Fitting a minibinder to a bacterial FMN reductase-like protein

A protein surface that mixes oily side chains with charged ones poses an awkward chemical problem. A binder has to cover the oily parts closely, while any polar group it takes away from water needs a new partner. Our site, on a bacterial NADPH-dependent FMN reductase-like domain-containing protein, is such a mixture, spread over helices and loops.

The target sequence is: MSKFYVPIILGSTRRGRKSERVARFVHARMSKRENLETEVLDLLDYNFPIMEERLRFDENPPPHVREFSEKIARSDSVVIVTPEYNHGYPGVLKNALDYLLPEYKRKPIGIVTVSGGNFGGINCLEQLRLVTLGFGAFPIPASLPISRVQESFDEEGNPQEAFYEKNAENFINEVLWFAEAIRTQREKGETR

The starting design, a 64-residue minibinder, is: MSERDRESVDAFVPLLRFYVEAGLDSARAADMIVELLEEAGNDEGAEEVRRALPQLLAEAEAAR

Every structure and binding outcome here comes from computation, with nothing measured at the bench.

At the start, the binder's first helix lays Phe12, Leu15, Phe18 and Tyr19 across a patch that includes the target's Phe138, Pro141, Phe178 and Ile182. Its second helix adds Met32 and Ile33, along with salt bridges from Glu35 and Glu39 to target Arg106. Each mutant changes the binder and is compared with the design it comes from, the best so far, which we call the current lead.

Does D25I hurt binding? Prediction: yes, it hurts badly. Binder Asp25 sits in a loop and only grazes target Leu133. Isoleucine might seem a natural neighbour for leucine, yet the mutant has no reliable bound pose. That faint contact does not explain the loss; perhaps the loop's shape cannot accommodate a branched, oily residue.

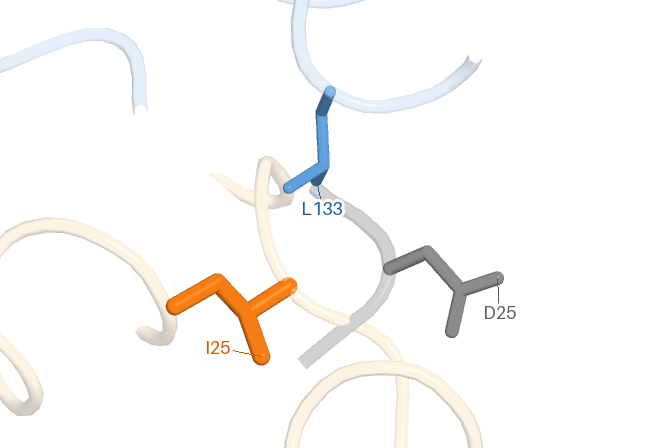
D25I beside target Leu133, with the old side chain in gray, the new one in orange and the target in blue. These views use one predicted model apiece and draw its polar contacts as dashes; the discussion ignores those that don't recur across predictions.

Where does the L15K mutant land relative to the current lead? Prediction: far below it. Leu15, on the binder's first helix, nestles against target Phe138, Pro141 and Phe178. With lysine there, the binder cannot be placed with confidence. The likely cost is burying a charge among hydrocarbon rings with no opposite charge to balance it.

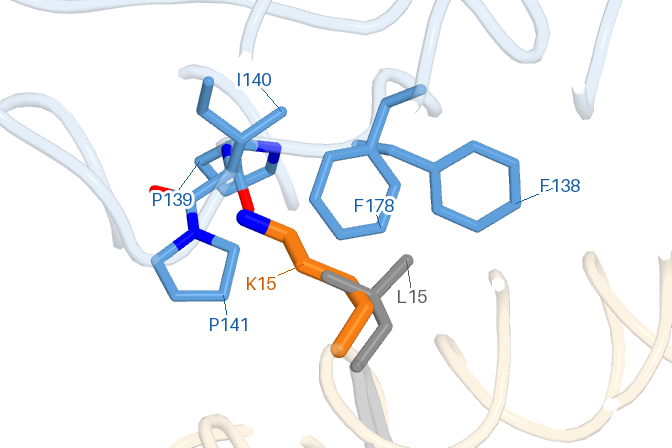
L15K with target Phe138, Pro141 and Phe178.

Is the L36Y mutant a stronger binder? Prediction: no, it is a much weaker one. Leu36, on the binder's second helix, rests against target Arg106 and Gln185. The mutant adopts a different pose, in which Tyr36 hydrogen-bonds to target Glu126 and Arg129 and leans on Arg129 and Pro141. The ring probably fits poorly in leucine's place, and its new contacts do not appear to make up for the rearrangement.

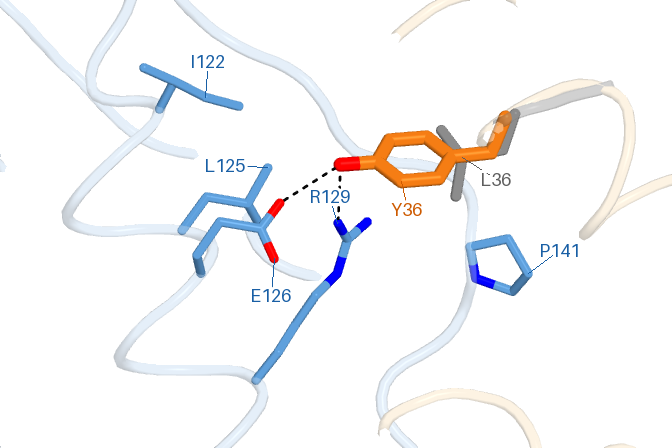
L36Y with target Glu126, Arg129 and Pro141.

Judge the M32V mutant: does binding drop? Prediction: yes, steeply. Met32 reaches from the binder's second helix across target Leu133, Gly136, Ala137 and Phe138. With valine, no convincing complex emerges. Valine is shorter, branches close to the backbone and is less comfortable in helices, so it probably cannot follow this surface as flexible methionine does.

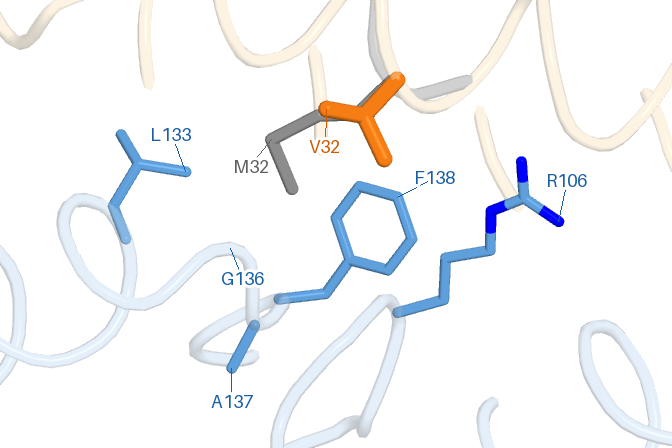
M32V with target Leu133, Gly136, Ala137 and Phe138.

Is A40I expected to strengthen or weaken binding? Prediction: it weakens it greatly. Ala40, on the binder's second helix, tucks its methyl group against target Gln185 and Lys188. Isoleucine leaves the binder without a dependable pose, suggesting that there is little room for extra bulk.

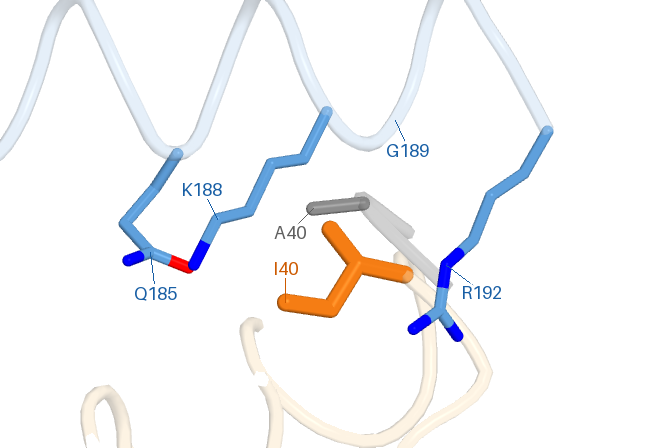
A40I with target Gln185, Lys188, Gly189 and Arg192.

Does R28K hurt binding? Prediction: no, it helps. Arg28, on the binder's second helix, hydrogen-bonds to the backbone of target Leu133 and Gly134 and lies against Gly134. Lysine keeps the positive charge, which suits backbone carbonyls, and the interactions with Gly134, but gives up the bond to Leu133. The contacts do not account for the gain. This mutant becomes the current lead.

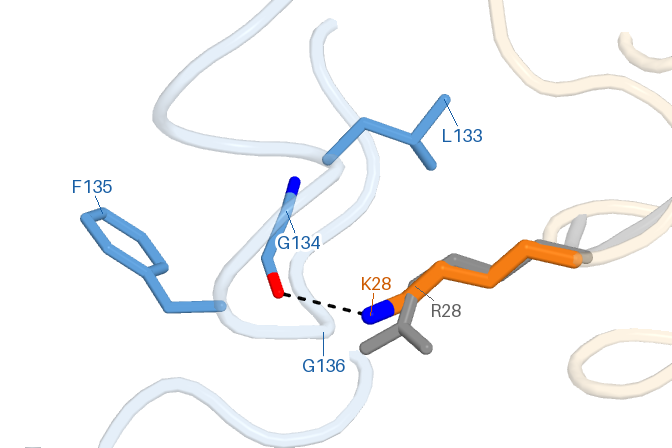
R28K with target Leu133, Gly134, Phe135 and Gly136.

Where does Y19D land against the current lead? Prediction: far below it. Binder Tyr19, on the first helix, covers target Phe138 and Pro139 and hydrogen-bonds to the backbone of Pro139. The aspartate mutant has no trustworthy pose, plausibly because it removes the ring and leaves a short, charged group facing a nonpolar stretch of loop.

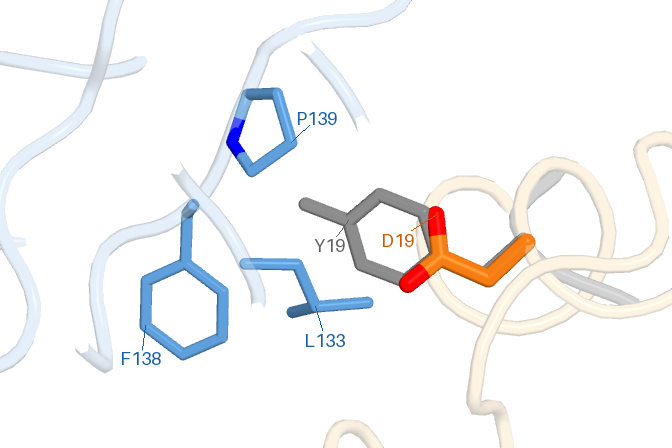
Y19D with target Leu133, Phe138 and Pro139.

Does L36A make a stronger binder? Prediction: no, a far weaker one. Binder Ala36 still touches target Arg106 but lacks leucine's contact with Gln185. Elsewhere, binder Ala40 also loses Gln185, and binder Phe12 trades target Ala181 for Phe138. Since the larger tyrosine also fares poorly, this position seems to need a side chain of about leucine's size.

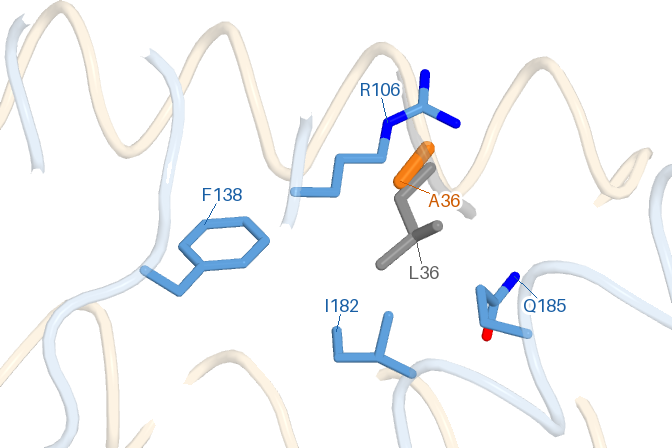
L36A with target Arg106, Phe138, Ile182 and Gln185.

Consider A40M: does binding drop? Prediction: yes, sharply. Binder Met40 keeps alanine's contacts with target Gln185 and Lys188, adds Gly189, and forms a backbone hydrogen bond to Arg192. Binder Tyr19 gains target Leu133, while binder Phe12 loses Ala181. These contacts alone would not suggest such a loss. Taken with isoleucine, the result hints that bulk here disturbs how the helix sits.

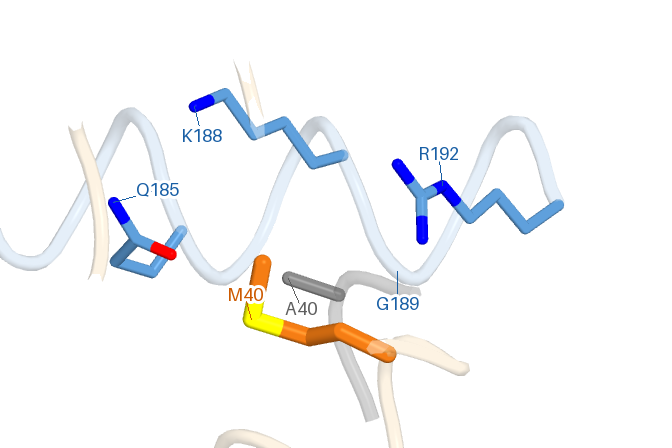
A40M with target Gln185, Lys188, Gly189 and Arg192.

Should we expect D25N to strengthen or weaken binding? Prediction: neither; it stays about the same. Asparagine in the binder's loop brushes target Leu133 just as aspartate does, and binder Ser8 picks up a hydrogen bond to target Lys188. Set beside D25I, this suggests that shape or polarity matters more here than charge. The current lead keeps Asp25.

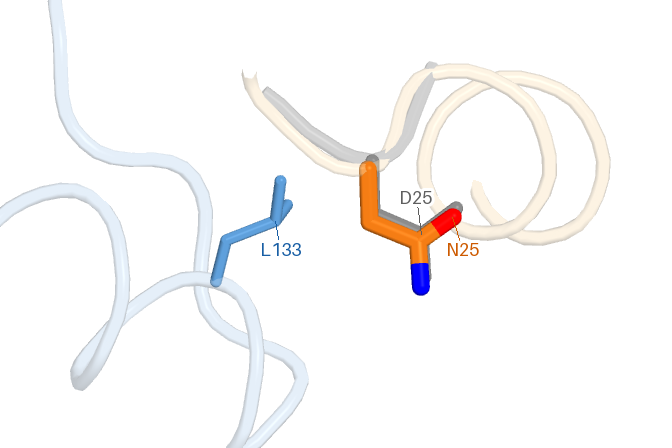
D25N beside target Leu133.

Does E7R hurt binding? Prediction: no, it improves it. Glu7, on the binder's first helix, has no lasting contact with the target, whereas Arg7 forms a salt bridge with target Glu180. Putting a positive charge near that acid is the likely source of the gain.

Nearby, binder Arg4 now meets target Thr184, binder Asp5 hydrogen-bonds to target Gln185, and binder Ser8 bonds to the backbone of target Ala181. The binder's second helix gives up some packing, as Lys28 loses Gly134 and Met32 loses Leu133 and Ala137. The current lead is now E7R/R28K.

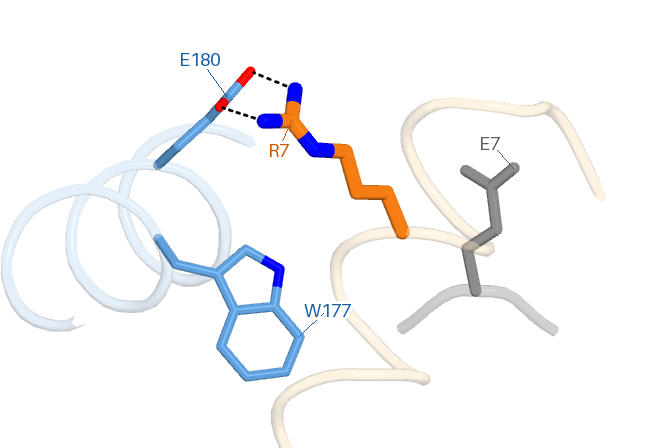
E7R with target Trp177 and Glu180.

Where does S8K stand relative to the current lead? Prediction: far below it. Ser8, on the binder's first helix, fits against target Ala181 and Gln185, hydrogen-bonding to the backbone of the former and also to the latter. With lysine, no credible pose is found. Its long side chain is probably too large for so close an approach.

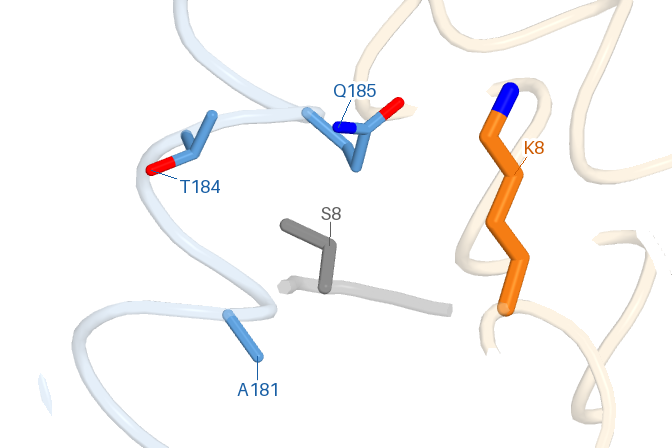
S8K with target Ala181, Thr184 and Gln185.

Is the S8D mutant a stronger binder? Prediction: no, it is much weaker. Aspartate is nearer serine's size, but this mutant also lacks a reliable pose. A charged aspartate cannot donate a hydrogen bond to the backbone of target Ala181 as serine can. With both charges disfavored, a small, neutral donor looks like the better match.

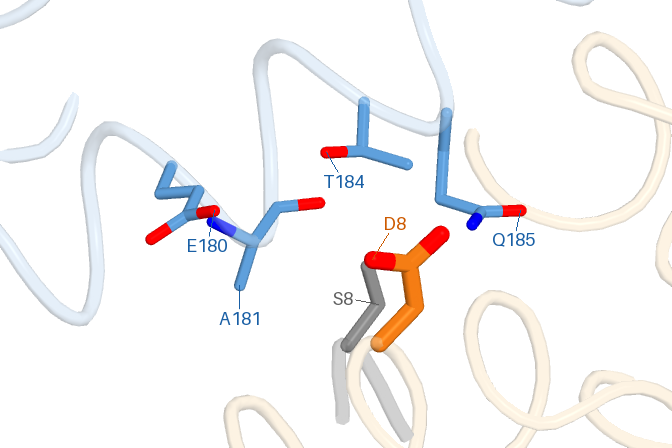
S8D with target Glu180, Ala181, Thr184 and Gln185.

Take Y19G: does binding drop? Prediction: yes, by a wide margin. In the current lead, binder Tyr19 lies against target Pro139 and hydrogen-bonds to its backbone. Glycine removes the side chain, and the binder's placement becomes uncertain. Glycine may also loosen the helix, but the missing tyrosine is the simplest explanation shared with Y19D.

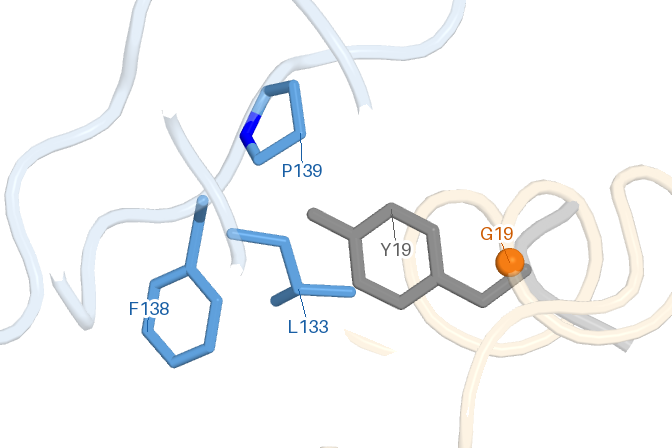
Y19G with target Leu133, Phe138 and Pro139.

Is P14M expected to strengthen or weaken binding? Prediction: it strengthens it. Pro14, within the binder's first helix, makes no consistent target contact, while Met14 settles against target Trp177. Binder Tyr19 also gains target Leu133, and binder Glu35 loses its packing against target Arg106 but keeps the salt bridge. Methionine suits a broad aromatic surface, and removing proline may steady the helix; this mutant cannot separate those effects. The mutation is kept.

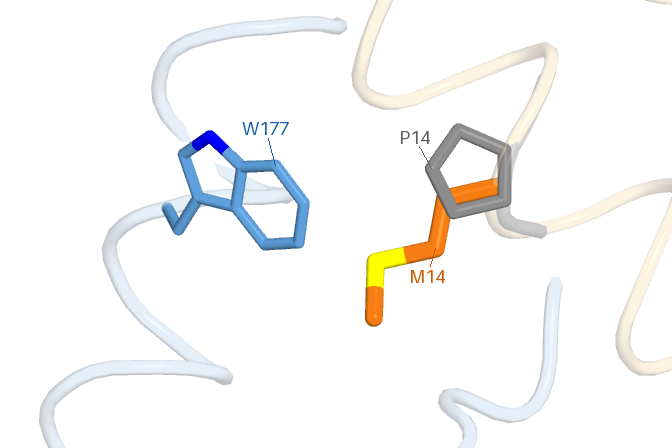
P14M beside target Trp177.

The best design overall is E7R/P14M/R28K, which has a confidently modelled interface and is predicted to bind far better than the starting design.

Its sequence is: MSERDRRSVDAFVMLLRFYVEAGLDSAKAADMIVELLEEAGNDEGAEEVRRALPQLLAEAEAAR

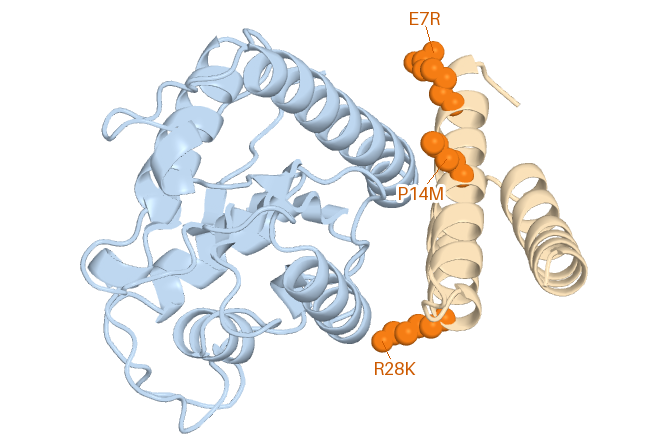
The final complex, with the target in pale blue, the binder in pale orange and the E7R/P14M/R28K side chains as orange spheres.

For this target, the predictions favor a closely fitted nonpolar centre. That means binder Leu15 against target Phe138, Pro141 and Phe178, a hydrogen-bonding aromatic like Tyr19 at target Pro139, and a long, flexible Met32 over target Gly136 and Phe138. Binder Phe12, Phe18, Leu24 and Ile33 extend this surface, though none is tested by mutation.

Around that centre, they favor a positive residue at binder position 7 facing target Glu180, and a helix-friendly, nonpolar one at 14 facing target Trp177. Binder Asp5 pairs with target Lys188, and binder Glu35 and Glu39 with target Arg106, all likewise untested. Lysine is preferred to arginine at binder position 28, although it has no steady contact in the final complex, and position 25 accepts aspartate or asparagine but disfavors isoleucine.

Near target Gln185, the predictions favor careful sizing on the binder: a small, neutral serine at 8, a mid-sized leucine at 36 and a compact alanine at 40. They argue against charges at 8, 15 or 19, shorter side chains at 19, 32 or 36, and added bulk at 36 or 40, even when that bulk brings new contacts.